# Fitting a nanobody to a helix and strand of alkylmercury lyase

How can one binding surface suit charged side chains, nonpolar patches and exposed backbone at once? This site on bacterial alkylmercury lyase presents all three, across a helix and a neighbouring strand. Every structure and outcome here comes from computer prediction, and none has been confirmed by experiment.

The target sequence is: MKIELIYDVGCPNIPNARDMLTKAISNLRLETQWIEWDRAASDSPLYVQQYGSPTILVDGQDIVPQGSSGNSCRIYRDSNGSIIKAPPYENLIQALENSVSK

The starting nanobody is: QVQLVESGGGSVQPGGSLRLSCVVSGYTSGIYGMGWFRQVPGKGLEWVSGIYVDTGDTYYADSVKGRFTISQDNAKNTVYLQMNSLKPEDTAMYYCAALQMSSGSRRVDVYWGKGTQVTVSS

The predicted pose of the binder on its target:
Amino acid sequence: MKIELIYDVGCPNIPNARDMLTKAISNLRLETQWIEWDRAASDSPLYVQQYGSPTILVDGQDIVPQGSSGNSCRIYRDSNGSIIKAPPYENLIQALENSVSK
Amino acid sequence: QVQLVESGGGSVQPGGSLRLSCVVSGYTSGIYGMGWFRQVPGKGLEWVSGIYVDTGDTYYADSVKGRFTISQDNAKNTVYLQMNSLKPEDTAMYYCAALQMSSGSRRVDVYWGKGTQVTVSS
């Protein structure tokens, strides 16, 4: 299982994504960690530049594959259509559970 | 190899105050964020507050904003949670967490304390 958080330093939504990752890993009792990629850093892989901030990849797959990409700040919506600051928690849980069952 | 030890929990009446402490020890290089989570029996973990130790930036859940204050003592590797105007719904086991980034690999590990109980009841 590989978890990646892709971000821009100036994005105000990064703390929401980190708190969501911390909660999900604890609630699922996973012994895993995530990798953080600054989109602007020279030591980040080129593939991170195709994603906006924040983006969460599980096993190389964006947990919200039809969201905006390539932009500095992504817009996410919950199941009610309300704008939220990070990928929906349900998408993260589903992606992590799918990775565990492989 | 990071150890987190919480203290300061206890029983108080509604409207009371408590101050939680979290002392970090071991290999602390690379710790960039710390925070508090809480859990009520039968419910999932809830994020309460966080601080980025390099910038001092603080963040709060809406349910505690204005009542709780997170702070740090840079010299002691300690993070505090000042809890004022406590309500019965604040009753929970409170856990300290730390985020540590490995140099060179960009990996982030999460470390947890064992928790300290806060009980708010008349």
């Amino acid at each position: 299982m590989k978890i990646e958080l892709i971000y821009d330093v100036g994005c105000p939504n990064i703390p929401n994504a980190r708190d969501m990752l911390t909660k999900a890993i604890s609630n699922l009792r996973l012994e895993t960690q995530w990798i953080e990629w600054d989109r602007a850093a020279s030591d980040s892989p080129l593939y991170v530049q195709q994603y906006g901030s924040p983006t969460i990849l599980v096993d190389g797959q964006d947990i919200v594959p039809q969201g905006s990409s390539g932009n500095s700040c992504r817009i996410y919506r919950d199941s009610n259509g309300s704008i939220i600051k990070a990928p929906p928690y349900e998408n993260l849980i589903q992606a992590l559970e799918n990775s565990v069952s492989k | 190899q990071v150890q987190l030890v919480e203290s300061g929990g206890g029983s108080v009446q509604p409207g009371g105050s408590l101050r939680l402490s979290c002392v970090v020890s071991g290999y602390t290089s690379g710790i960039y964020g710390m925070g508090w989570f809480r859990q009520v029996p039968g419910k999932g973990l809830e994020w309460v507050s966080g601080i980025y130790v390099d910038t001092g930036d603080t963040y709060y859940a809406d349910s505690v904003k204005g009542r709780f204050t997170i702070s740090q003592d840079n010299a002691k590797n300690t993070v505090y949670l000042q809890m004022n105007s406590l309500k019965p719904e604040d009753t929970a086991m409170y856990y300290c967490a730390a985020l540590q980034m490995s140099s060179g690999s960009r990996r982030v590990d999460v470390y947890w304390g064992k928790g300290t109980q806060v009980t708010v009841s008349s």

Numbering runs sequentially along each chain, without an antibody scheme. The target's helix presents Pro15, Arg18, Asp19 and Thr22, and its strand runs from Gln33 to Asp38. The binder meets them with its three loops, CDR1 to CDR3, and part of its framework. Each step is compared with the baseline, the best design so far.

## The loops around Pro15 and Arg18

What happens with isoleucine in place of Tyr52 and leucine in place of Tyr59, both in the binder's CDR2?

Predicted affinity is lower. In the baseline both rings rest against target Pro15, and Tyr52 also touches and hydrogen-bonds to target Arg18. The aliphatic replacements lack both ring and hydroxyl, which may explain the loss, but the variant has no reliable pose to inspect.

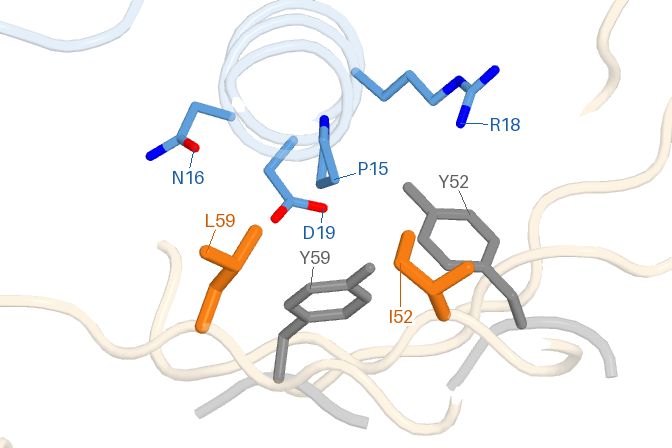
Isoleucine and leucine in place of Tyr52 and Tyr59 near target Pro15, Asn16, Arg18 and Asp19, with old side chains gray, new ones orange and target residues blue. Dashes in these pictures mark polar contacts in a single prediction; the description keeps to bonds found in a majority of the models.

How does asparagine in place of Tyr32, in the binder's CDR1, fare?

It makes a poorer predicted binder. The tyrosine lies against target Arg18 and hydrogen-bonds to target Glu36. The variant's placement is uncertain, but a short amide probably cannot cover the arginine as a ring does.

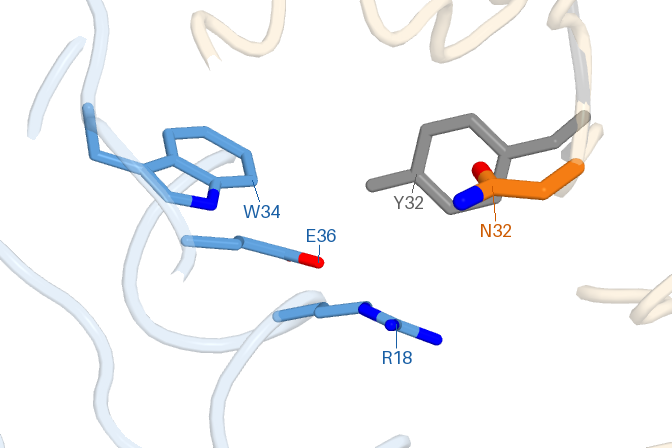
Asparagine in place of Tyr32, near target Arg18, Trp34 and Glu36.

What about phenylalanine in place of the binder's Tyr32, with methionine in place of Tyr59?

The pair is predicted to weaken binding. Phenylalanine keeps the ring that meets target Arg18 but drops the hydroxyl, while methionine offers target Pro15 a flexible chain instead of a flat face. No trustworthy pose emerges, and the two effects cannot be separated.

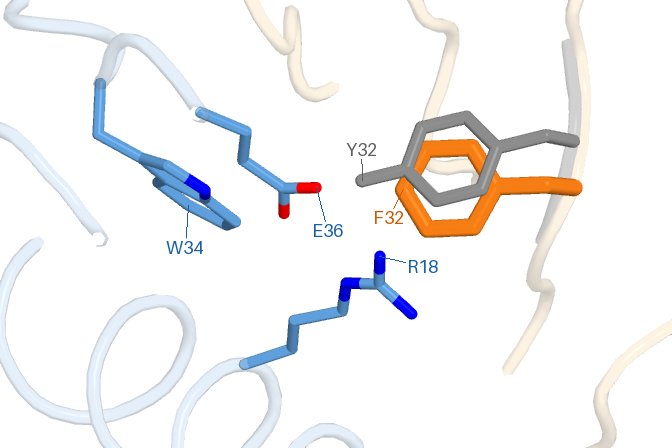
Phenylalanine in place of Tyr32, near target Arg18, Trp34 and Glu36.

Suppose phenylalanine in place of Tyr32 comes with proline in place of Leu99, in the binder's CDR3?

Predicted affinity is far lower. In the baseline, Leu99 nestles against target Arg18 and Trp34. Proline has less reach and restricts the backbone, so it may disturb the loop, although this paired variant yields no dependable structure to check.

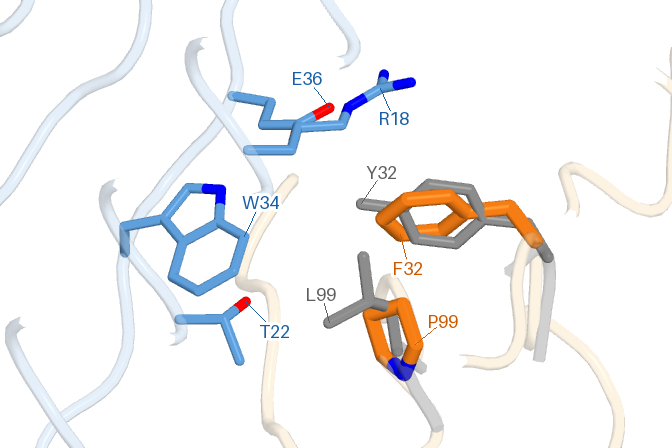
Phenylalanine and proline in place of Tyr32 and Leu99, near target Arg18, Thr22, Trp34 and Glu36.

What follows from phenylalanine in place of the binder's Tyr59 and tryptophan in place of its CDR3 Arg107?

This design is a poorer predicted binder. The original residues touch target Pro15 and Gln33, respectively. One replacement removes a hydroxyl and the other exchanges a flexible cation for a bulky ring; with the pose unresolved, the contacts do not reveal which matters.

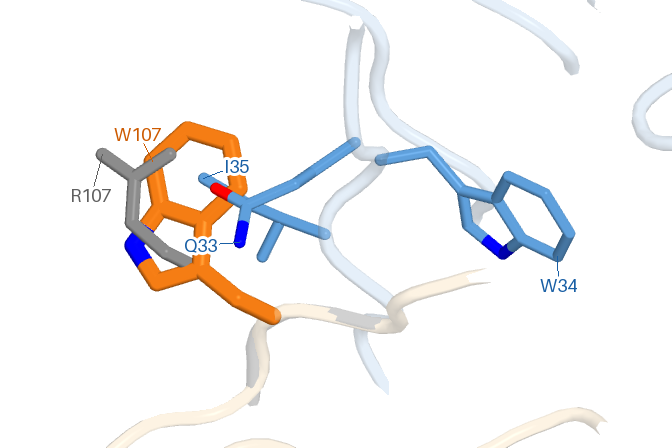
Tryptophan in place of Arg107, near target Gln33, Trp34 and Ile35.

What does arginine in place of the binder's Tyr59 do alone?

It is predicted to strengthen binding and becomes the baseline. Arginine keeps the contact with target Pro15 and adds a salt bridge to target Asp19, the likely source of the gain. Nearby, binder Tyr32 gains a hydrogen bond to target Arg18, while binder Tyr52 stops packing against that arginine but still hydrogen-bonds to it.

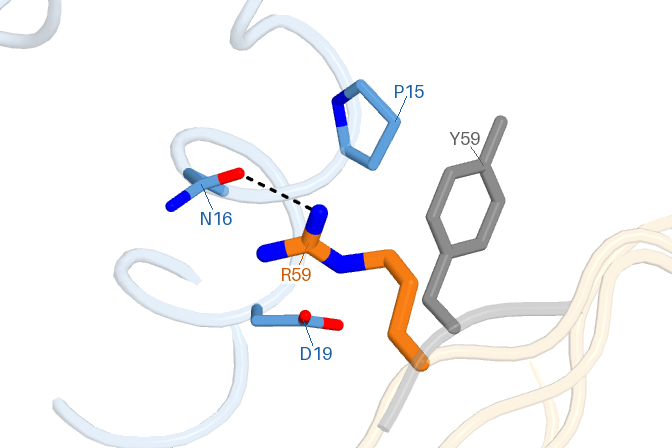
Arginine in place of Tyr59, near target Pro15, Asn16 and Asp19.

## CDR3 along the strand

How does the binder respond to histidine in place of Arg107 and lysine in place of Val108?

Predicted affinity is much lower, and the complex cannot be modelled with confidence. In the baseline, Arg107 touches target Gln33, while Val108 pairs its backbone with target Trp34 and sits against Trp34 and Glu36. A long, charged lysine may fit that spot badly, though histidine could also contribute.

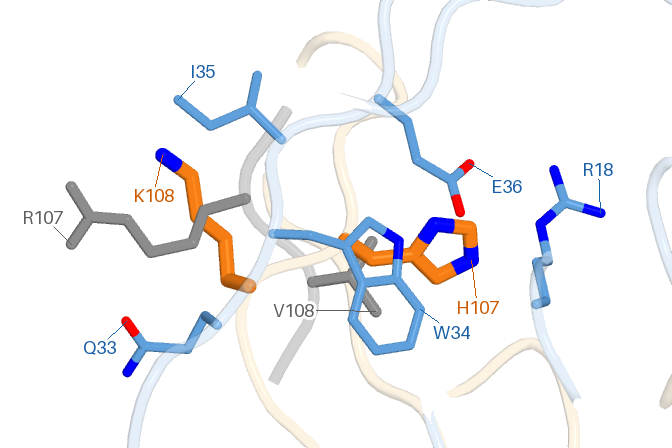
Histidine and lysine in place of Arg107 and Val108, laid onto the earlier design's pose near target Arg18, Gln33, Trp34, Ile35 and Glu36.

What comes of arginine in place of the binder's Tyr52 and phenylalanine in place of its Asp109?

The result is a far poorer predicted binder, with no settled pose. Tyr52 had met target Pro15 and Arg18, and Asp109 had hydrogen-bonded to target Gln33. Arginine may be repelled by Arg18, and phenylalanine's side chain cannot replace aspartate's bond, so either could be costly.

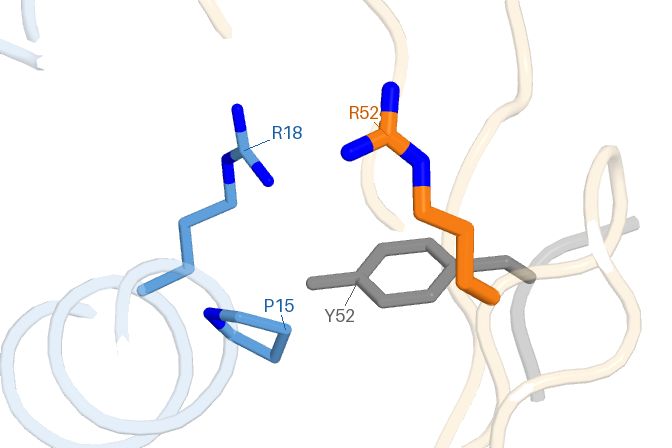
Arginine in place of Tyr52, near target Pro15 and Arg18.

And phenylalanine in place of the binder's Tyr32, paired with leucine in place of Arg107?

Predicted affinity is higher, and both replacements enter the baseline. Phe32 stays against target Arg18 while giving up the hydrogen bonds to Arg18 and Glu36. Leu107 keeps target Gln33 and also reaches Ile35, a suitably nonpolar partner. This step alone cannot divide the credit.

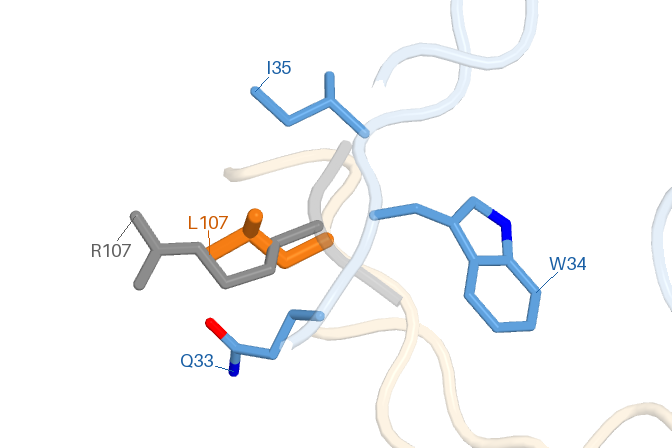
Leucine in place of Arg107, near target Gln33, Trp34 and Ile35.

What is the effect of glutamate in place of the binder's Arg106?

It is predicted to weaken binding greatly. Arg106 forms a backbone hydrogen bond with target Glu36 and leans on target Trp37. The variant lacks a credible pose, but a negative charge would plausibly be repelled by target Glu36 and Asp38.

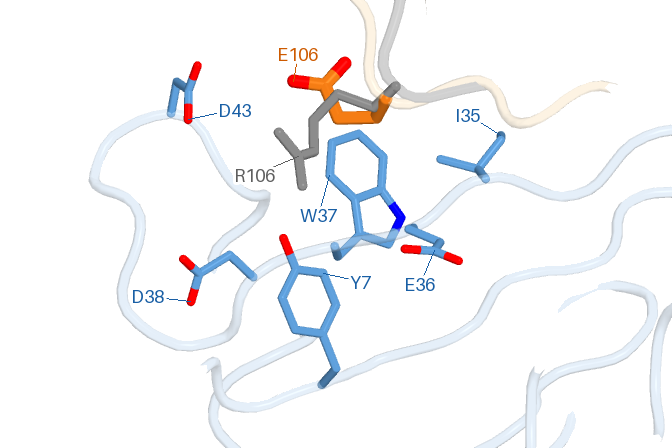
Glutamate in place of Arg106, near target Tyr7, Ile35, Glu36, Trp37, Asp38 and Asp43.

Where do tyrosine in place of the binder's Leu99 and glutamate in place of Asp109 lead?

They give a better predicted binder, and both carry forward. Tyr99 keeps target Arg18, trades Trp34 for Thr22, and hydrogen-bonds to Asp19 and Thr22. Glu109 loses the contacts with target Gln33 and approaches the like charge of target Glu31. Tyrosine's chemistry looks more helpful, but neither replacement is tested alone.

The surroundings shift too. Binder Trp47 gains a hydrogen bond to target Asp19, binder Val110 pairs its backbone with target Thr32, and binder Leu107 moves from Ile35 to Trp34. Framework residues Phe37 and Trp112 lose touch with target Lys23 and Ser26, respectively.

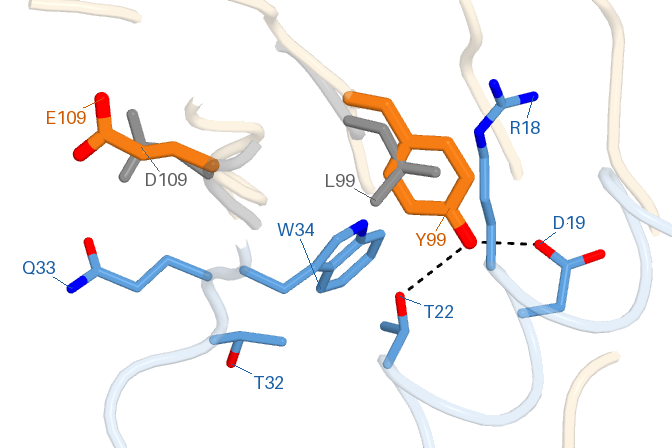
Tyrosine and glutamate in place of Leu99 and Asp109, near target Arg18, Asp19, Thr22, Thr32, Gln33 and Trp34.

## The surface around Trp34 and Glu36

What if the binder has methionine in place of Tyr52 and histidine in place of Val110?

Predicted affinity is far lower, and the binding arrangement becomes uncertain. Methionine gives up the hydroxyl available to target Arg18. Val110 had fitted among target Thr22, Thr32 and Trp34, where a larger, polar histidine might disrupt both packing and backbone pairing. Either replacement may be responsible.

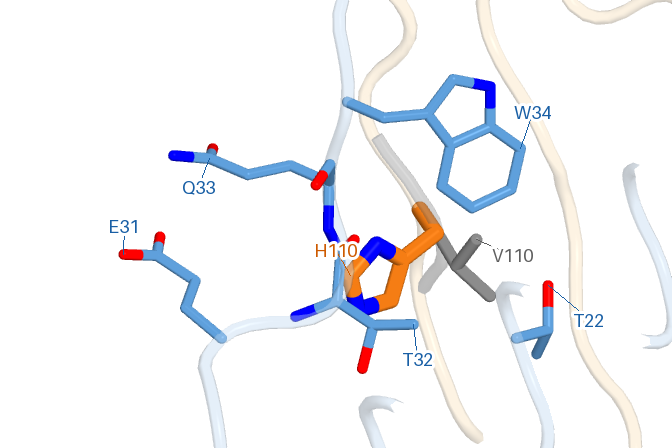
Histidine in place of Val110, laid onto the earlier design's pose near target Thr22, Glu31, Thr32, Gln33 and Trp34.

How does glycine in place of the binder's Arg106 compare?

It is a poorer predicted binder than the baseline. The backbone bond to target Glu36 survives, but the contact with target Trp37 disappears, as does binder Leu107's contact with target Trp34. Together with the larger loss for glutamate, this suggests that both arginine's reach and its charge suit this position.

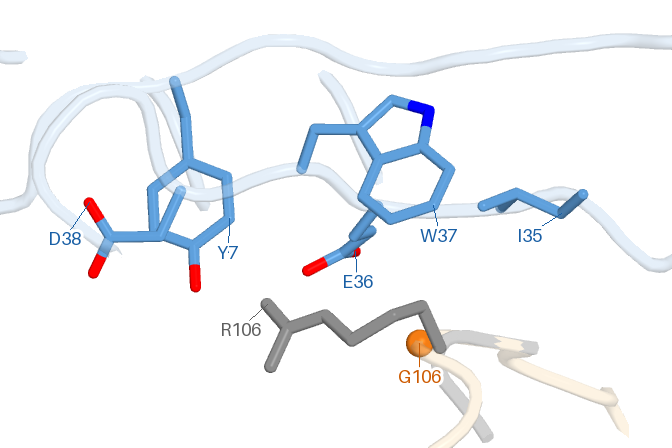
Glycine in place of Arg106, near target Tyr7, Ile35, Glu36, Trp37 and Asp38.

What happens with asparagine in place of the binder's Val108?

This replacement is predicted to weaken binding sharply, leaving no convincing pose. Valine's branched, nonpolar side chain favors strand geometry and covers target Trp34 and Glu36. Asparagine is similar in size but polar and less suited to strands, which may undermine the backbone pairing with Trp34.

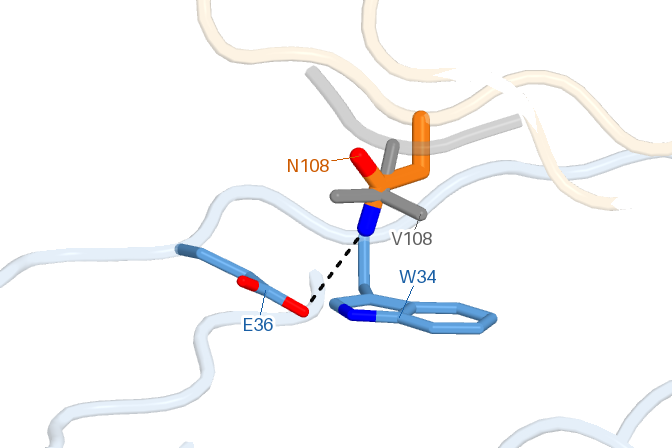
Asparagine in place of Val108, near target Trp34 and Glu36.

What does tyrosine in place of the binder's Phe32, restoring the original residue, do here?

Predicted affinity is much lower. The ring still meets target Arg18, hydrogen bonds to Arg18 and Glu36 return, and binder Glu109 is no longer close to target Glu31. These apparently helpful changes do not explain the loss. The comparison does isolate a preference for phenylalanine in this baseline, suggesting that its earlier losing combinations suffered from their other replacements.

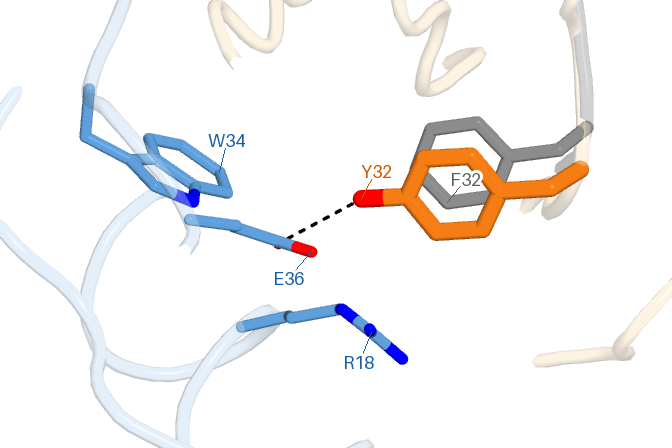
Tyrosine in place of Phe32, near target Arg18, Trp34 and Glu36.

How does glutamine in place of the binder's Val108 fare?

It makes a far poorer predicted binder, whose position on the target is unclear. Glutamine is longer than asparagine but likewise brings a polar group to where valine meets target Trp34 and Glu36. All the variants tried here are consistent with a need for a compact, nonpolar side chain.

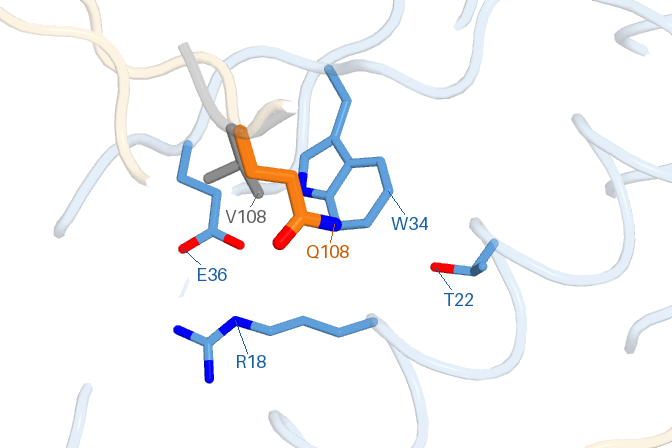
Glutamine in place of Val108, laid onto the earlier design's pose near target Arg18, Thr22, Trp34 and Glu36.

## The whole interface

The best design carries Phe32, Arg59, Tyr99, Leu107 and Glu109. It is a far better predicted binder than the starting nanobody, and its interface is modelled with moderate confidence.

Its sequence is: QVQLVESGGGSVQPGGSLRLSCVVSGYTSGIFGMGWFRQVPGKGLEWVSGIYVDTGDTRYADSVKGRFTISQDNAKNTVYLQMNSLKPEDTAMYYCAAYQMSSGSRLVEVYWGKGTQVTVSS

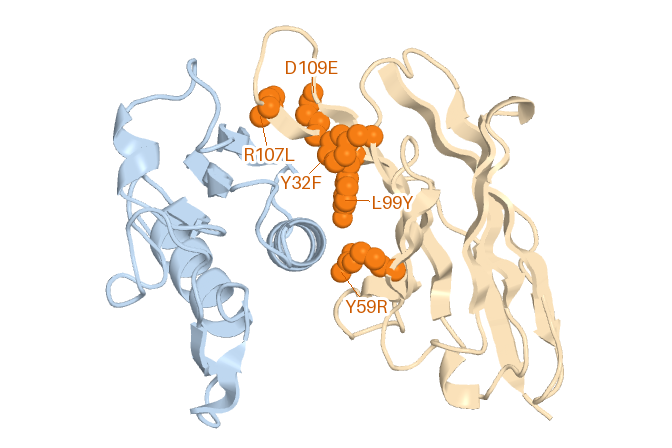
The final complex, with the target pale blue, the binder pale orange and side chains that differ from the start as orange spheres.

Along the helix, the predictions favor binder Arg59, which pairs with target Asp19 and hydrogen-bonds to Asn16, and phenylalanine at binder position 32 against target Arg18. Binder Tyr99 bonds to Asp19 and Thr22, though it arrives with a partner replacement. Binder Tyr52 appears worth keeping beside Pro15 and Arg18, but is only ever changed in pairs.

Along the strand, they favor backbone pairing from binder positions 106, 108 and 110 to target Glu36, Trp34 and Thr32. The best design supports this with a long, positive side chain at 106, leucine at 107 and compact valines at 108 and 110. The clearest things to avoid are a negative charge or a missing side chain at 106, polar amides at 108, and asparagine or, in this final setting, tyrosine at 32, despite tyrosine's extra hydrogen bonds.